# Interface changes in a nanobody against a putative Xre family DNA-binding protein

Target, a putative Xre family DNA-binding protein from Actinomycetota: MDELAAARRRQGLSQTLVAARMGTSQSAVARLERGDLDPRLSTLERYAQAVGQTVDWQVRPPPETT

Starting nanobody: QVQLVESGGALVQPGGSLRLSCAASGFTISTSYMRWYRQAPGKEREWVAAISPGSGRTTYEDSVKGRFTISRDDARNTVYLQMNSLKPEDTAVYYCAALTITSDASTNTIRFTIHWGQGTQVTVSS

Folding the sequences together gives this model.
Amino acid sequence: MDELAAARRRQGLSQTLVAARMGTSQSAVARLERGDLDPRLSTLERYAQAVGQTVDWQVRPPPETT
Amino acid sequence: QVQLVESGGALVQPGGSLRLSCAASGFTISTSYMRWYRQAPGKEREWVAAISPGSGRTTYEDSVKGRFTISRDDARNTVYLQMNSLKPEDTAVYYCAALTITSDASTNTIRFTIHWGQGTQVTVSS
Repeated sequence: MDELAAARRRQGLSQTLVAARMGTSQSAVARLERGDLDPRLSTLERYAQAVGQTVDWQVRPPPETT
Repeated sequence: QVQLVESGGALVQPGGSLRLSCAASGFTISTSYMRWYRQAPGKEREWVAAISPGSGRTTYEDSVKGRFTISRDDARNTVYLQMNSLKPEDTAVYYCAALTITSDASTNTIRFTIHWGQGTQVTVSS
């Protein structure tokens, strides 16, 4: 299941409204939710903000460094 | 526990080929954004190639198009980077990265987790 679309739907938001909040097209939002884009991290953060979600970033380093 | 392990890096001559592997555990690669990055000595880490979840759409940085191919084997939970026509400027540590996304309706939170592998050294030199 696409976690982004689920979060948007739980908020009762259309793709068109989310696209407007992000300053992009509805088709770009649809592709993002399907996983058909190679998004920048800032794009993902803007999506979460547009759907009214708190963003929690985790960066997991490798278990051993070079 | 999520882990990414790269392998296949070696010393090769210009014009040679290598195939890098990134074995994943703790998550399913077909549901995640999988990417290869590289970092040459004294430079910032740069994106090389990506494969999208689901459909497996691939994208490449301009300098590697036509020479590098990213692919994945869902049965082995492994991502590959086939590198052909290698040049000295391809010398770098190559990293596999995964972006996983989870949401928590009870806390109204979306979690973006970036997992990095240890890297594998590729050296292209005569």

Numbering is sequential along each chain, with no antibody scheme, and residues belong to the nanobody unless marked as the target's. All structures and binding effects here are computed predictions, not measurements.

The site combines a strand, helices and a loop. CDR3 pairs backbone to backbone with the target strand from T54 to R60 and rests side chains against the neighboring helices. CDR1 and CDR2 meet the target loop from G35 to P39. Each candidate is built on and compared with the parent, the best design up to that point.

## CDR3 and its CDR2 neighbors

For the S103R candidate, predicted affinity falls relative to the parent. S103 in CDR3 hydrogen bonds to target E3 and R10, whereas the arginine variant cannot be placed reliably. A long, positive side chain may be crowded here or repelled by target R10.

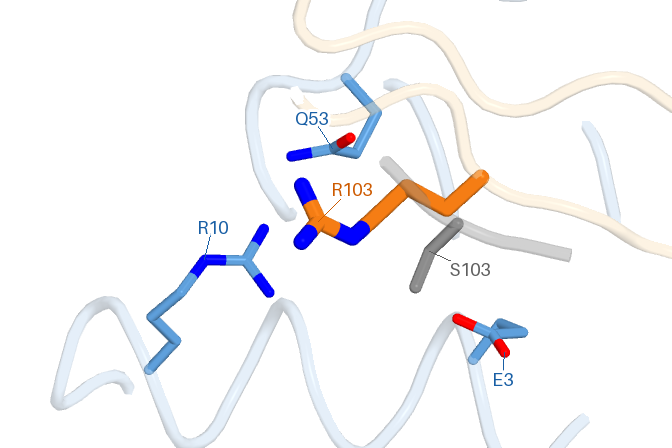
S103R, with the old side chain in gray, the new one in orange and target E3, R10 and Q53 in blue. Each close-up shows one of several predicted models, with close polar atoms joined by dashes; the text counts only contacts that most of the models share.

When P53N and N108Q are modeled, the complex is about as stable as before. In CDR2, packing on target G35 dwindles to a light touch. In CDR3, Q108 loses hydrogen bonds to target Q11, G52 and Q53 but keeps its backbone pairing with target T54, suggesting that those side-chain bonds are dispensable.

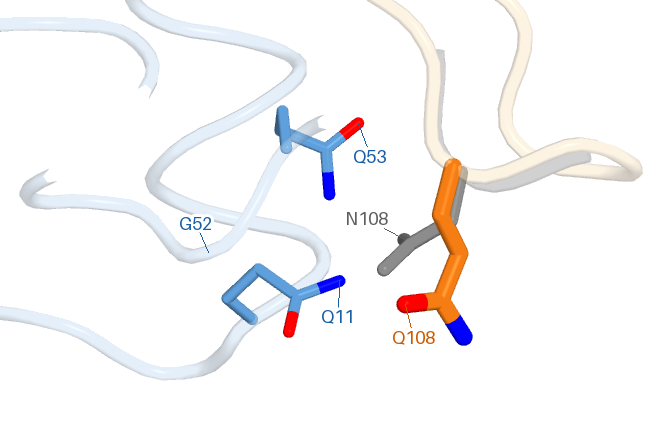
N108Q beside target Q11, G52 and Q53.

Together, A105Q, R111Q and I114W make for an essentially unchanged binder in the prediction. Q105 still rests on target R10, Q111 replaces a salt bridge to target D56 with a hydrogen bond, and W114 keeps both strand pairing and packing on target L41 and W57. Contacts elsewhere are gained and lost, but the paired strand appears to accommodate these side chains.

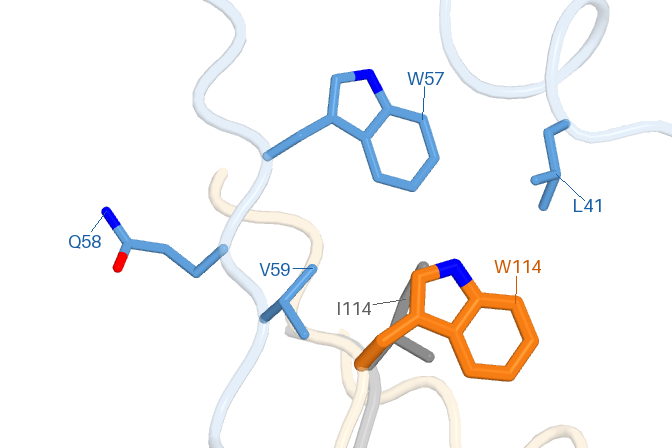
I114W with target L41, W57, Q58 and V59.

Against the parent, L99D and F112S are predicted to leave a far poorer binder. Both original CDR3 residues pack against target L44, and F112 also meets target A48, V55 and W57. No dependable bound arrangement emerges, plausibly because polar groups are costly to bury against this hydrophobic patch.

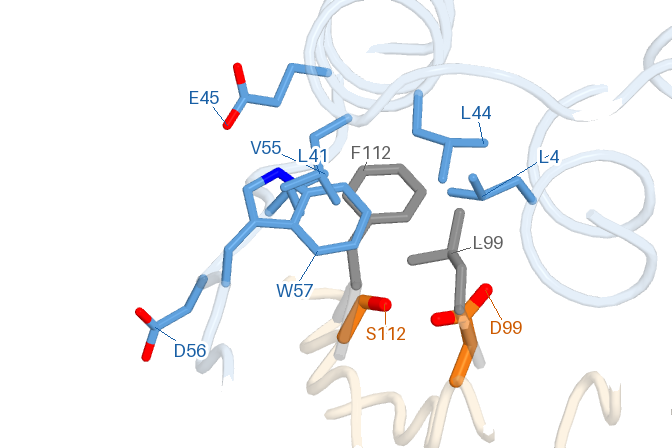
F112S and L99D near target L41, L44, V55 and W57.

For the candidate with S52F and I114P, predicted affinity falls. S52 in CDR2 hydrogen bonds to the backbone of target G35, and I114 pairs with target Q58 and R60. The new contacts are uncertain, but proline lacks the amide hydrogen needed for full strand pairing, and phenylalanine may crowd the target loop.

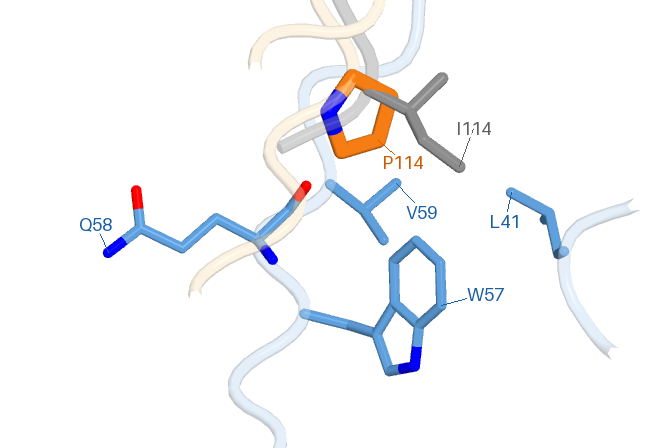
I114P with target L41, W57, Q58 and V59.

When A105Y, R111E and F112Y are modeled, the complex is destabilized. Its geometry is unresolved, leaving only the parent's contacts as a guide. E111 would put a negative charge beside target D56, the former salt-bridge partner. Y112 would bring a hydroxyl into the hydrophobic patch, and Y105 would add bulk at target R10. Any of these could contribute.

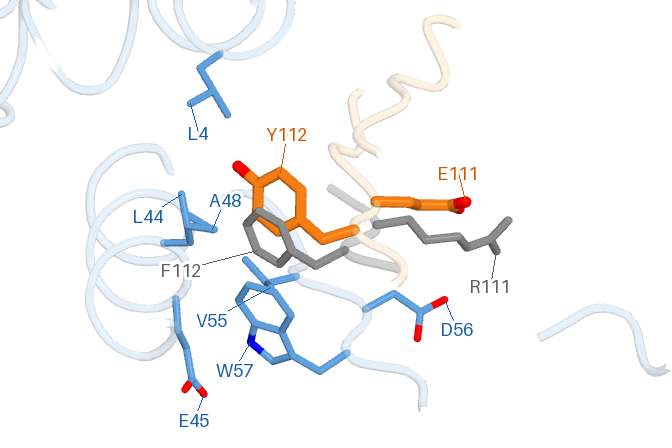
F112Y and R111E near target L44, A48, D56 and W57.

## The target loop and adjacent surface

S52T with T102S makes for a better predicted binder, and both changes are carried forward. T52 trades the hydrogen bond to target G35 for packing on target L37 and D38, while Y33 gains contact with target D38 and L99 eases away from target L44. Position 102 only grazes target E3 before and after. The added methyl at 52 is therefore the likelier cause, although neither change is tested alone.

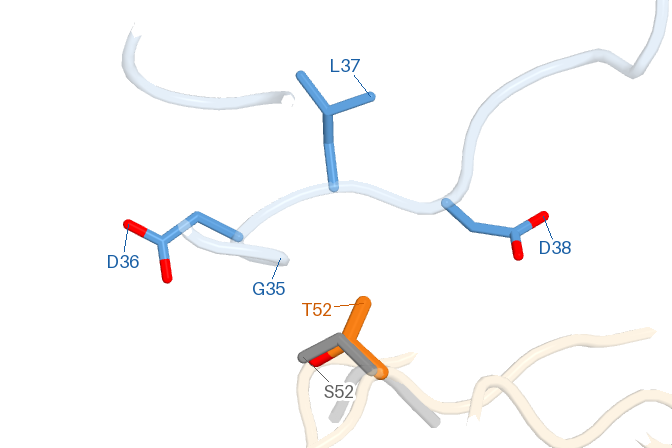
S52T beside target G35, D36, L37 and D38.

Against this parent, Y33D, R57S and L99F are predicted to leave a much weaker binder. Y33 in CDR1 lies on target G35, D38 and P39, whereas R57 and L99 make only glancing contacts. The candidate has no reliable placement. Aspartate would remove the ring and set a like charge near target D38, though the other changes may also matter.

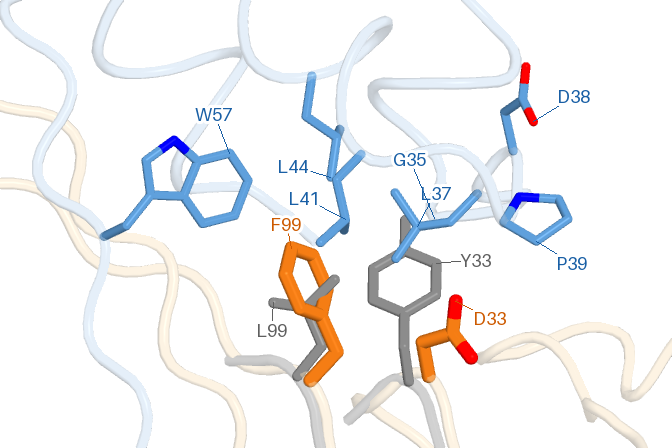
Y33D and L99F with target G35, D38, P39, L41 and L44.

For the candidate with Y33W, R57S and I114L, computed affinity drops. W33 hydrogen bonds to the backbone of target L37 and packs on target D38 and P39, but no longer on target G35. S57 stays marginal at target D36, and L114 preserves strand pairing. These contacts do not clearly explain the loss.

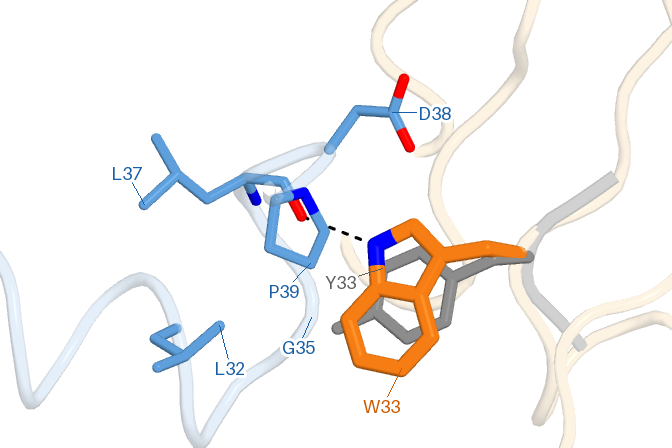
Y33W among target L32, G35, L37, D38 and P39.

## The target's N-terminal helix

When S103F and H115S are modeled, the complex is less stable. F103 packs along target E3, A6, A7 and R10 but gives up serine's side-chain hydrogen bonds, and A105, T109 and F112 also shed contacts. S115 rests on target R60 as histidine does. Taken with S103R, this suggests that position 103 suits a small polar residue.

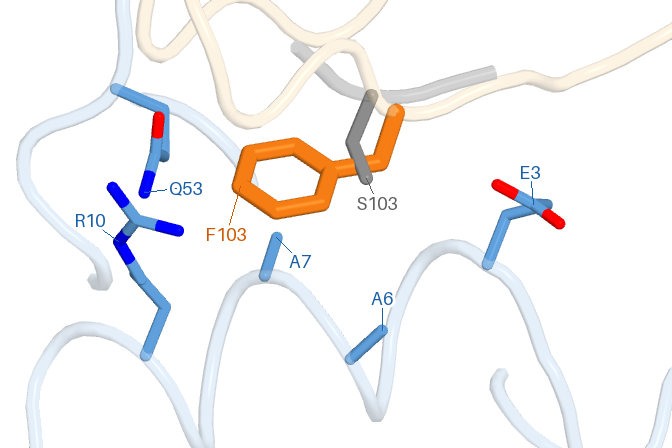
S103F against target E3, A6, A7, R10 and Q53.

S55N with I110T makes for a worse predicted binder. Position 55 only brushes the target loop in either form. T110 keeps its strand pairing and adds a hydrogen bond to target Q53, but loses packing on target A7 and A48. The polar contact probably fails to repay the lost hydrophobic burial.

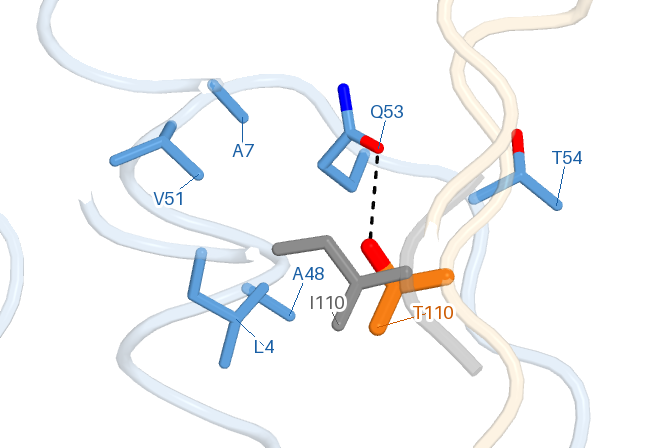
I110T near target L4, A7, A48 and Q53.

## The loop and the paired strand

Against the parent, Y33W, P53Y and F112V are predicted to give a better binder, and all are carried forward. W33 reaches target L32 and hydrogen bonds to the backbone of target G35 and L37. Y53 packs on target R34 and G35, and the backbone of residues 53 to 55 forms new hydrogen bonds to the target loop. V112 keeps strand pairing and contact with target L44 and W57, while releasing target A48 and V55. A closer fit to the loop may explain the gain, but W33 also appears in an earlier, poorer candidate, and no single change can be credited.

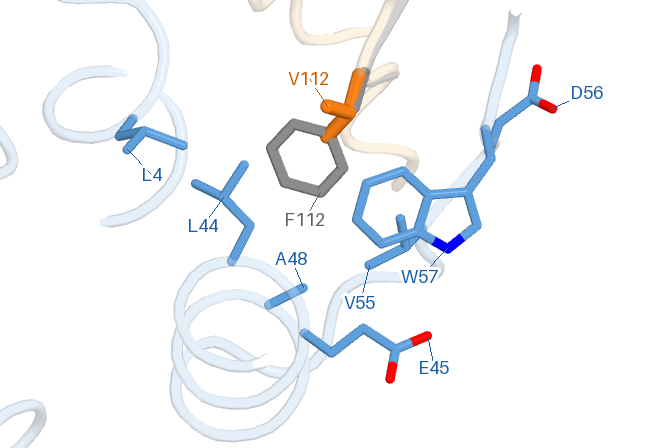
F112V with target L44, A48, V55 and W57.

For the T113L candidate, predicted affinity falls. T113, on the paired CDR3 strand, touches target Q58 and R60, whereas leucine retains only the former. L99 also loses target P39, and T109 its hydrogen bond to target Q53. Threonine's β-branched shape may better support the extended strand.

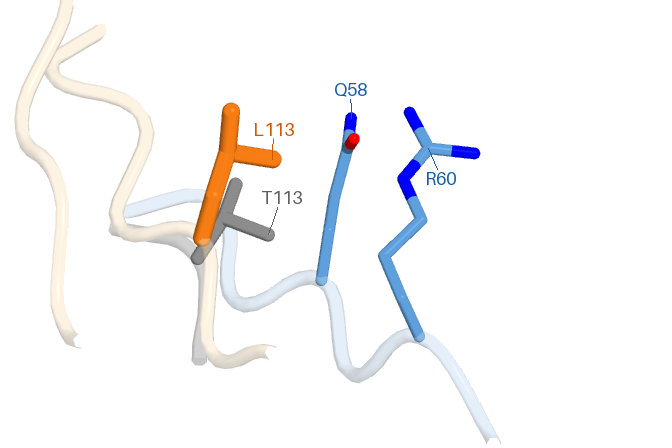
T113L beside target Q58 and R60.

When T52Y, Y53E and V112A are modeled, the complex is strongly destabilized. No trustworthy binding geometry is found. Tyrosine may be too large where T52 meets target D36 to D38, glutamate removes the ring lying on target R34 and G35, and alanine offers little to target L44 and W57. Their effects cannot be separated.

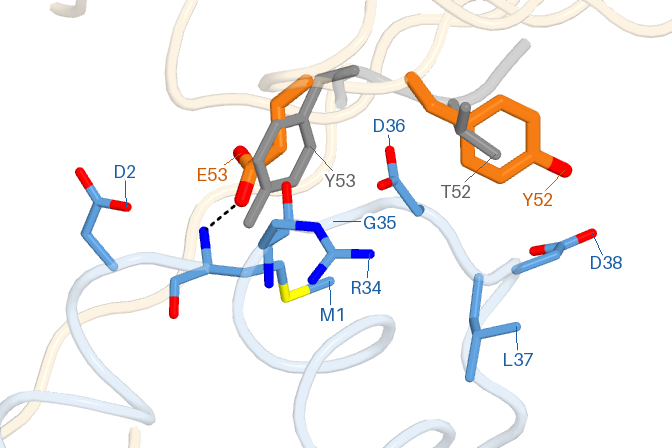
Y53E and T52Y along target R34 to D38.

## CDR3 along the helices

L99V with T109S makes for a poorer predicted binder. The shorter V99 loses target P39 and finds no steady replacement. S109 gives up a backbone hydrogen bond to target Q53 and packing on target D56. Either trimmed side chain could account for the decline.

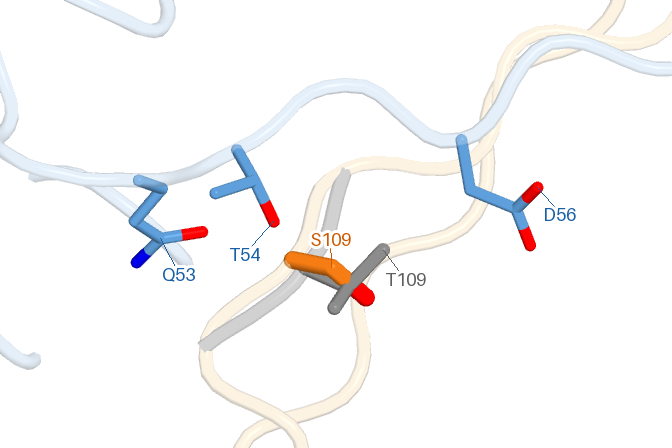
T109S near target Q53, T54 and D56.

Against the parent, I101A is predicted to give a better binder, and the change is kept. Alanine still contacts target L4 and L44 but releases target E3. L99 now packs on target L41 and L44, and S103 exchanges its hydrogen bonds to target E3 for backbone pairing with target D2, although T109 loses its bond to target Q53. The smaller side chain seems to let CDR3 and the target's N-terminus settle together.

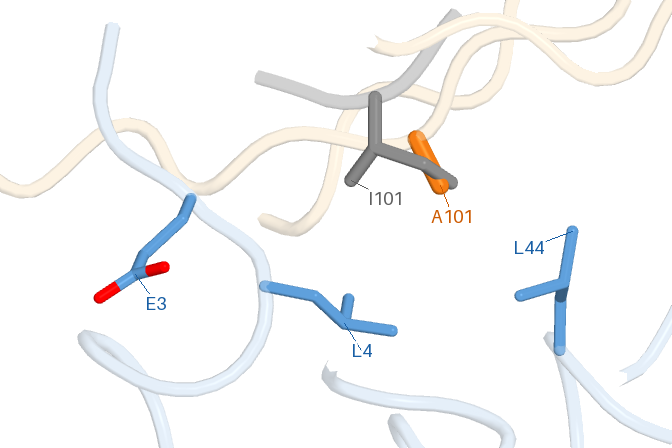
I101A with target E3, L4 and L44.

## The assembled interface

The best design carries Y33W, S52T, P53Y, I101A, T102S and F112V. It is predicted to bind far better than the starting nanobody, with moderate confidence in the modeled interface.

Final sequence: QVQLVESGGALVQPGGSLRLSCAASGFTISTSWMRWYRQAPGKEREWVAAITYGSGRTTYEDSVKGRFTISRDDARNTVYLQMNSLKPEDTAVYYCAALTASSDASTNTIRVTIHWGQGTQVTVSS

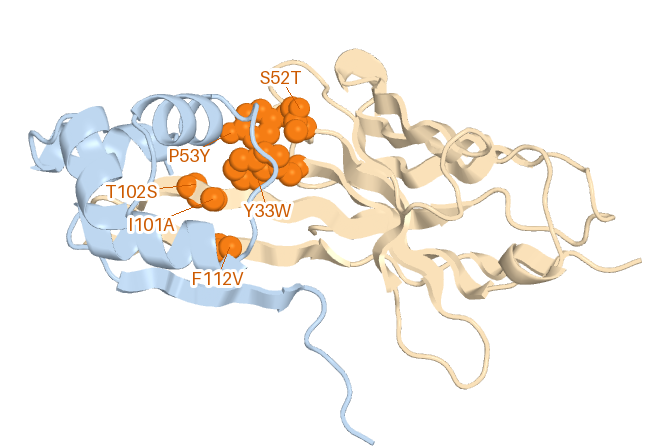
The whole final complex, with the target in pale blue, the binder in pale orange and side chains that differ from the start as orange spheres.

The predictions favor a binder that extends the target's strand, pairing the backbone of positions 110, 112, 114 and 116 with target T54 to R60. Along that strand, they favor isoleucine at 110, a hydrophobic residue such as valine or phenylalanine at 112, and threonine at 113. Against the helices, they favor leucine at 99, a small alanine at 101, and serine at 103 to hydrogen bond with target R10. At the target loop, the preferred combination has aromatic residues at 33 and 53 and a compact threonine at 52, alongside the unchanged salt bridge from R35 to target D38.

Single changes argue against arginine at 103 and leucine at 113. With less certainty, because they occur in combinations, the predictions also disfavor aromatic bulk at 52 or 103, acidic residues at 33 or 111, proline at 114, and polar side chains at 99, 110 or 112.